A binder for this site on a bacterial adenine methyltransferase faces a mixed chemical problem: it has to cover nonpolar side chains, meet exposed backbone and accommodate positively charged arginines. Every gain or loss of binding described here comes from computation, as does every structure, and none has been measured.

Target sequence: MSGMFGDARVHPKHKSVEWYTPAWIFAALGLTFDMDPCSPHDMESMVPAAIKYTVFDDGLKRHWAGRVWLNPPYGPDTGVWVKRMAEHRCGIALVFSRTDASWFQAAMRSADAVCFLAGRVEFIPGHENKHKKSRCGAGTALFSWGFDCVQGLRKLGDRGVFLEMPKGRA

Starting minibinder: GKKEKKKELEKKLKEALQEALKIWLENGDSGDSDDAFFKIFQFAVDFFQDNFPDDDDDDDDDDDEEYIEEMEELVEMIEEFVKGN

Backbone model:
């Protein structure tokens, strides 16, 4: 009954709430994925991936195969996950637009394309905040590795600013 | 109309960012070049992701004009970076 009284008792616990990628992003990309190594655990995610690992599986240590969807944890480990994707070179990573972060800049040098989504994406709250919708406090970027994933980002069209990395960059 | 003007400017912004990105990648990991690029790039990304106007706004031409003017300044700023390199 926390909503009726202006929530005098509770601040939502940001750490205990996972935010889910809205389905329109996957529909717009027009891709399916072989795995999601960092899938949220408290509700079934909408990612169209055949294999989904959660925090209980330690997906960073698993074998990655095929086209990978990556929505990494926010925090000190984000860069480690993004570097693993860059080494895998086949997939899409969805991250905050932290253009001032060294891991973000490294991803820009590694990826085949990036798309900065227009405006703020409304992510879907996890189980504990099911009555809330929250615009992300930061902008969203998608990095792609591999031809099909680049074409997926290109399909986003006017929903973002799509930038290709010049051919020959590693 | 204004819709066509906004689309033209968004195309110019994309083209300018693409050129600036190419220059940045060609310069490698030099510290001063990275600073100049990422100051401009961060401003452009923040502007686009904070200030994207609704196409279905009823009647607020002043918001559209302000967006257009800010985008023109942004495109010019990026193009000056490109010209200086």
């Amino acid at each position: 009954m926390s909503g009726m009284f202006g929530d005098a008792r509770v601040h939502p616990k940001h750490k205990s709430v996972e935010w889910y990628t809205p389905a329109w992003i996957f529909a717009a990309l027009g891709l399916t994925f072989d795995m999601d190594p960092c899938s949220p655990h408290d509700m079934e995610s909408m990612v169209p991936a055949a294999i989904k690992y959660t925090v209980f599986d330690d997906g960073l240590k698993r074998h990655w195969a095929g086209r990978v969807w990556l929505n990494p944890p926010y925090g000190p480990d984000t860069g480690v996950w993004v570097k693993r994707m860059a080494e895998h070179r086949c997939g899409i990573a969805l991250v905050f637009s932290r253009t001032d972060a060294s891991w973000f800049q490294a991803a820009m040098r590694s990826a085949d394309a990036v798309c900065f989504l227009a405006g703020r994406v409304e992510f879907i709250p996890g189980h504990e905040n099911k009555h809330k919708k929250s615009r992300c406090g930061a902008g969203t970027a998608l990095f792609s590795w591999g031809f099909d994933c680049v074409q997926g980002l290109r399909k986003l069209g006017d929903r973002g600013v799509f930038l290709e990395m010049p051919k020959g960059r590693a | 109309g204004k819709k066509e003007k906004k689309k033209e400017l968004e195309k110019k912004l994309k083209e300018a960012l693409q050129e600036a990105l190419k220059i940045w990648l060609e310069n490698g990991d030099s510290g001063d070049s990275d600073d100049a690029f990422f100051k401009i790039f961060q401003f452009a990304v923040d502007f686009f992701q904070d200030n994207f106007p609704d196409d279905d706004d009823d009647d607020d031409d002043d918001d559209d004009e302000e967006y257009i003017e800010e985008m023109e300044e942004l495109v010019e700023m990026i193009e000056e970076f490109v010209k200086g390199n």

The binder has 85 residues, so every higher residue number below belongs to the target. In the starting model, binder helix 1 lies along the target's Val161 to Pro166 and reaches Arg109. Helix 2 crosses Met108 and Phe116 toward the loop carrying Arg120. This design is the initial running best, and each mutant is built from the running best and compared with it.

The mutant L21P, F38M, F48L ranks far lower. Pro21 still touches the target's Leu163 and Met165, but proline lacks a backbone NH and probably distorts helix 1, where Gln18 loses its hydrogen bond to the Glu164 backbone. Met38 gives up Met108, and Leu48 only grazes a surface where Phe48 covered Ala118, Gly160 and Val161. Any of these could contribute.

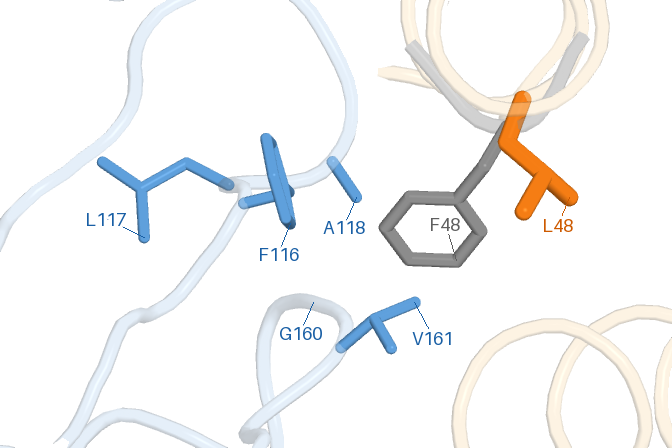
F48L beside Phe116, Ala118 and Val161, with the old side chain gray, the new one orange and target residues blue. Here and below, any dashes link polar atoms that lie close in one sampled model; the description keeps to bonds found in a majority of the models.

Combining K7R, L25M and Q49F leaves the ranking about the same. Binder position 7 makes no steady contact with either side chain, and Met25 retains the target's Arg109 and Pro166. Gln49 hydrogen-bonds to Ser97 and the backbone of Leu117 and Thr140, whereas Phe49 lies against Arg120 and Gly137 to Gly139. The new packing may offset the lost polar bonds.

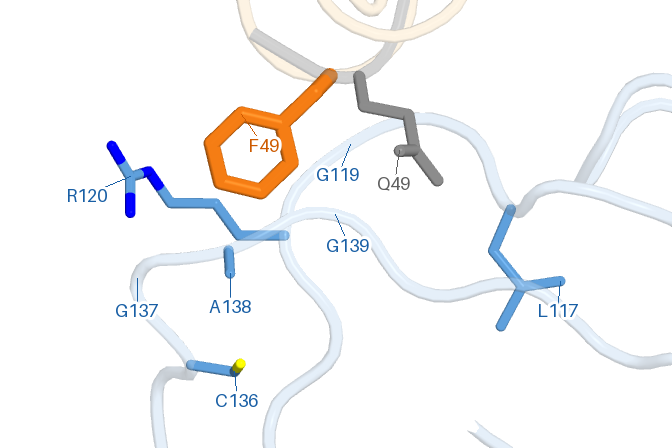
Q49F with the target's Arg120 and Gly137 to Gly139.

Q49P with F52M is predicted to weaken binding greatly. Proline loses the hydrogen bonds of Gln49 and supplies almost no packing in return, while the binder's Phe48 slips off Ala118 and Gly160. Met52 keeps the Ala118 contact of Phe52, so proline disturbing helix 2 is the likelier cause.

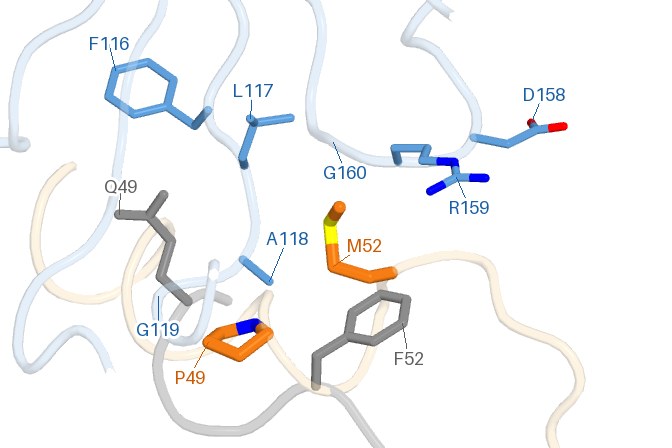
Q49P and F52M near the target's Phe116 to Gly119 and Asp158 to Gly160.

W24I, L25E and V45S together rank far lower. The model cannot place this binder reliably, so its new contacts are unknown. In the running best, Trp24 covers the target's Met108 and Arg109, Leu25 reaches Met165 and Pro166, and Val45 rests on Thr99 and Phe116. Stripping nonpolar surface from both helices at once plausibly leaves too little to anchor them.

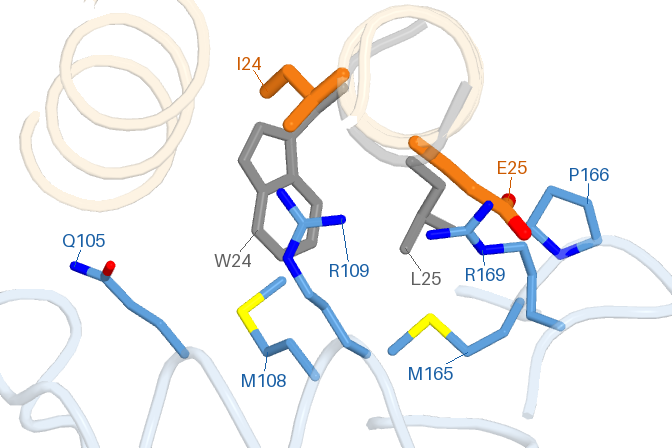
L25E and W24I, overlaid on the earlier design's pose, near the target's Met108, Arg109 and Met165.

Affinity is expected to fall with K14I, L25N and V45L. Ile14 touches the target's Val161 just as lysine did. The short, polar Asn25 keeps only Pro166, and Leu45 holds Phe116 but leaves Thr99. Thinner packing on both helices may explain the decline.

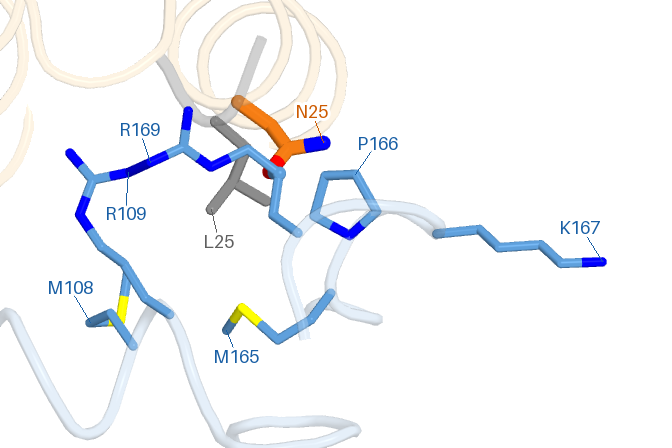
L25N among the target's Arg109, Met165, Pro166 and Arg169.

The mutant W24S, F41Y, V45L also ranks lower. Ser24 is too small to cover Met108 as tryptophan did, and Leu45 again touches only Phe116. Phe41 sits among the target's Thr99, Met108, Phe116 and Leu163, but Tyr41 retains Thr99 alone. Its hydroxyl may be hard to accommodate in such a greasy patch.

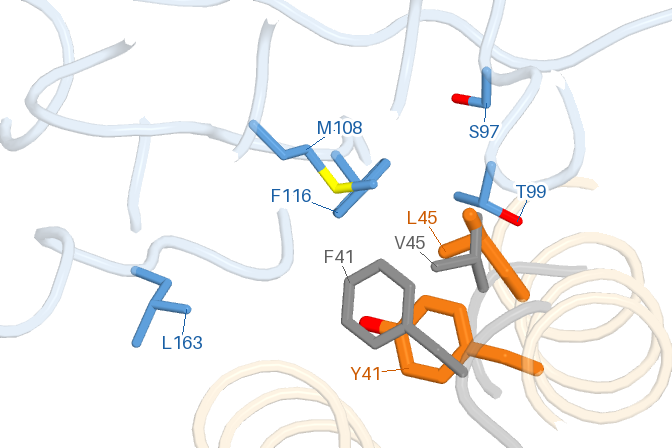
F41Y and V45L with the target's Thr99, Met108, Phe116 and Leu163.

L25Q, F38L and F48E are predicted to weaken binding. Gln25 finds a hydrogen bond to the target's Met108 backbone but loses packing on Arg109 and Met165. Leu38 no longer reaches Met108, and Glu48 keeps only Val161. A carboxylate is costly to strip of water, and here it gains no charged partner in compensation.

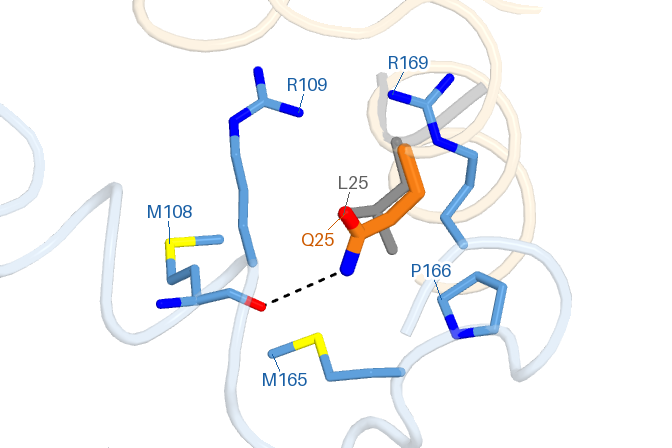
L25Q near the target's Met108, Arg109 and Pro166.

With L25Q, F38Q and Q49R, the design again ranks lower. Gln25 behaves as before, while Gln38 turns from Gln105 and Met108 toward Thr99 and Asp100. Arg49 packs along the target's Gly137 to Gly139 and bonds to the Gly137 backbone, but brings its positive charge close to Arg120. Repulsion may add to the cost of uncovering Met108.

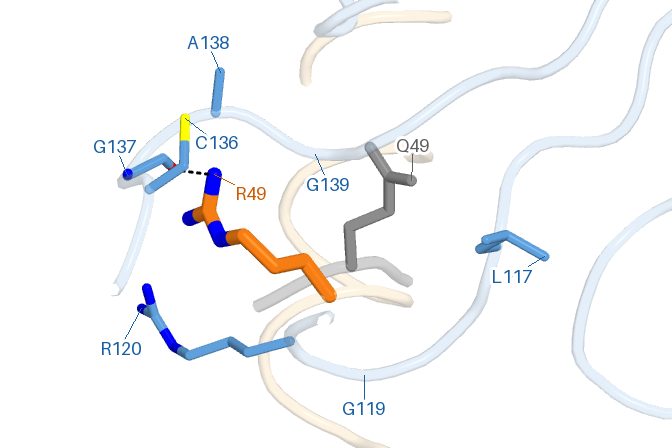
Q49R beside the target's Arg120 and Gly137 to Gly139.

Q42A with F48I is expected to enhance affinity, and this mutant becomes the running best. Binder position 42 hardly meets the target before or after, though alanine generally favors a helix. Ile48 touches only Val161, less than phenylalanine did, so its own contacts do not explain the gain. Nearby, Gln49 forms a backbone-to-backbone hydrogen bond with Gly119 and Phe52 reaches Val161, suggesting that this end of helix 2 settles differently.

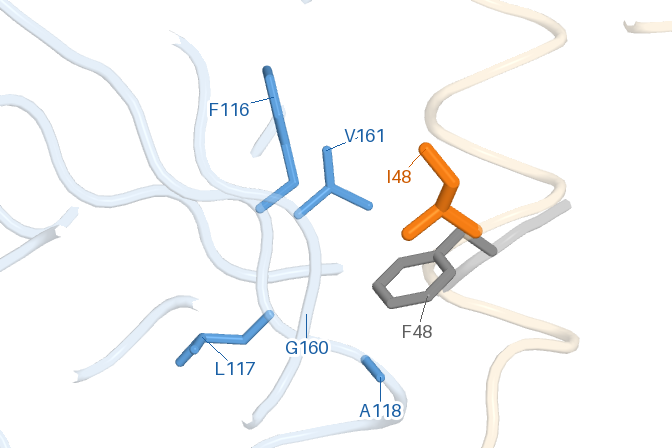
F48I with the target's Phe116, Ala118 and Val161.

Predicted binding changes little with L21F, D29K and D50Q. Phe21 keeps the target's Leu163 and trades Met165 for Met108. Asp29 by now only brushes Arg109, as does the lysine replacing it. Gln50 gives up the salt bridge from Asp50 to Arg120, which is therefore either dispensable or compensated.

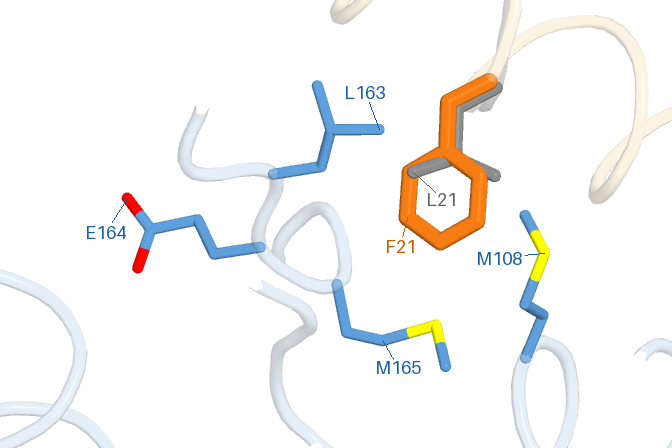
L21F near the target's Met108, Leu163 and Met165.

The mutant D29Q, F41L, Q49E ranks higher and becomes the running best, carrying Q42A and F48I with it. Glu49 gives up several glutamine hydrogen bonds but forms a salt bridge with the target's Arg120 and bonds to the Gly139 backbone. Gln29 packs on Arg109. The smaller Leu41 leaves Leu163 yet holds Thr99, Met108 and Phe116, while the binder's Phe37 gains Met108 and Ile48 gains Phe116 and Ala118. Charge pairing and closer packing are both plausible contributors, and no mutant separates them.

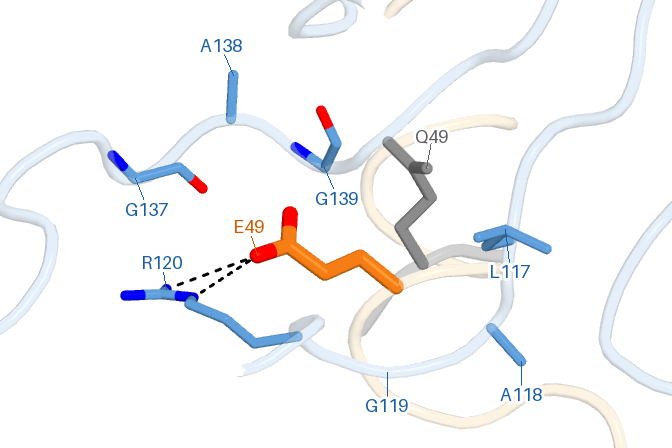
Q49E with the target's Gly119, Arg120 and Gly139.

L25A with D34N ranks about level with the new running best. Ala25 touches the target's Pro166 in place of Arg109 and Met165, so a large side chain appears unnecessary there. Asn34 exchanges a salt bridge with Arg109 for hydrogen bonds to Gln105 and Arg109, which may be a fair trade.

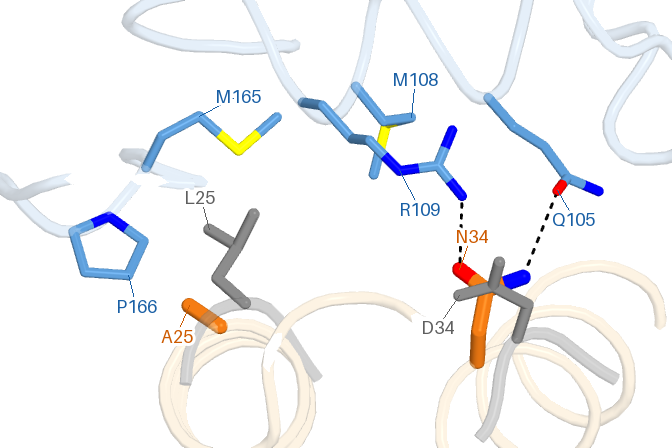
L25A and D34N near the target's Gln105, Arg109 and Pro166.

No clear change in affinity is expected from L25Y, E26K and P53L. Tyr25 packs on the target's Met165 and Pro166 and hydrogen-bonds to the backbone of Met108 and Arg109. Position 26 stays out of steady contact, and Leu53 rests on Ala118 and Arg159, which proline only grazed. The binder's Leu21 loses Leu163, perhaps canceling these additions.

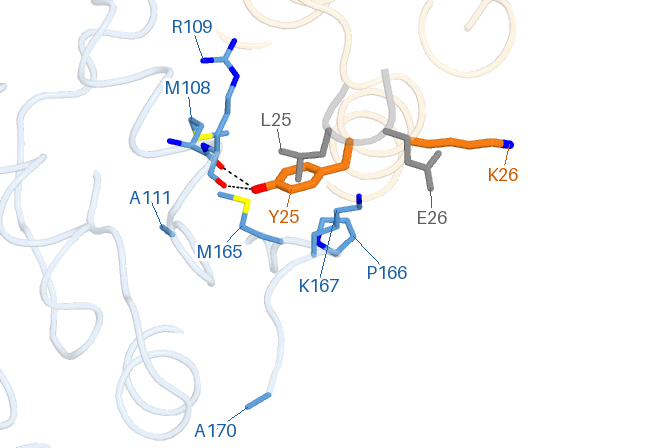
L25Y and E26K near the target's Met108, Arg109, Met165 and Pro166.

L25F, F52M and E66D leave predicted binding essentially unchanged. Phe25 keeps the leucine's contacts and adds the target's Pro166. Met52 holds Val161 while trading Gly160 for Ala118, and binder position 66 has no steady contact. The tolerance of Met52 here supports the suspicion that proline caused the drop when F52M accompanied Q49P.

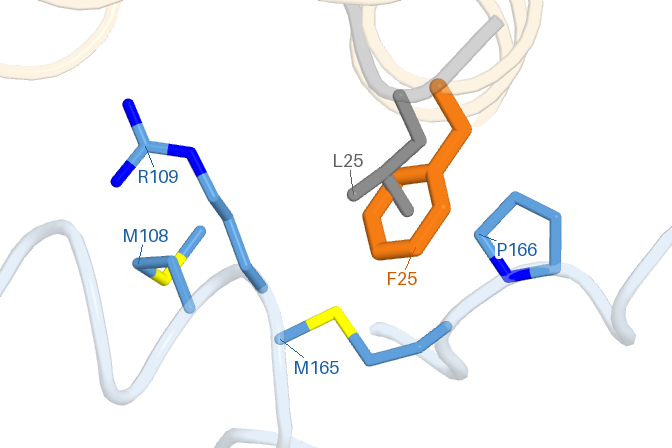
L25F with the target's Arg109, Met165 and Pro166.

L17Q with F52L ranks far lower. Leu17 packs on the target's Leu163, whereas the polar Gln17 scarcely reaches it, and the binder's Lys14 comes off Val161. Leu52 leaves Gly160 and Val161 for Ala118. Both substitutions loosen the hold on the same target strand, which may account for the size of the loss.

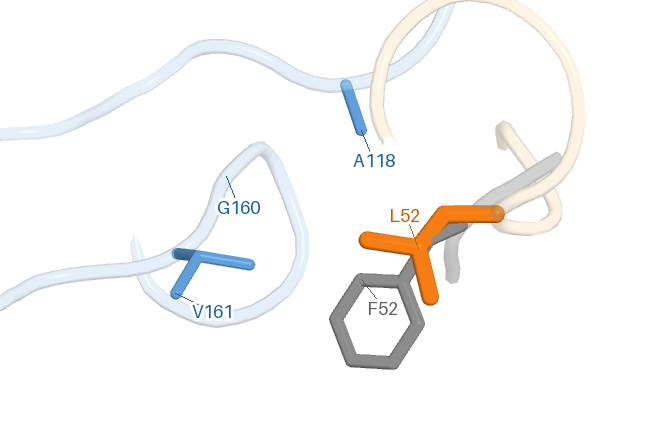
F52L near the target's Ala118, Gly160 and Val161.

The best design overall carries D29Q, F41L, Q42A, F48I and Q49E. It ranks far higher than the start, and its interface is modelled with confidence.

Final sequence: GKKEKKKELEKKLKEALQEALKIWLENGQSGDSDDAFFKILAFAVDFIEDNFPDDDDDDDDDDDEEYIEEMEELVEMIEEFVKGN

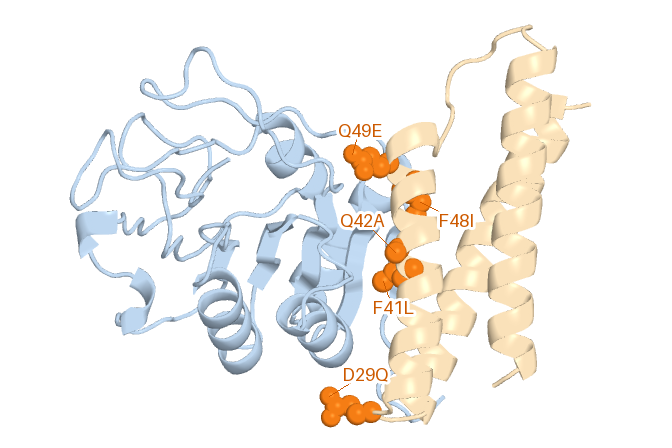
The final complex, with the target pale blue, the binder pale orange and the side chains that differ from the start as orange spheres.

The predictions favor a continuous nonpolar face over the target's Met108, Phe116, Val161, Leu163 and Met165, although grouped substitutions make each positional preference an inference. On the binder, that means Leu17, leucine or phenylalanine at 21, and the aromatic Trp24 and Phe38. It continues through Leu41, Val45 and Ile48 to phenylalanine or methionine at 52. Position 25 accepts side chains from alanine to tyrosine, but every mutant with asparagine, glutamine or glutamate there ranks lower.

At the polar edges, the predictions favor glutamate at binder position 49, facing the target's Arg120, and accept Gln29 and either aspartate or asparagine at 34 beside Arg109. They argue against proline within the contacting helices, a positive charge at 49, and polar side chains in the hydrophobic face.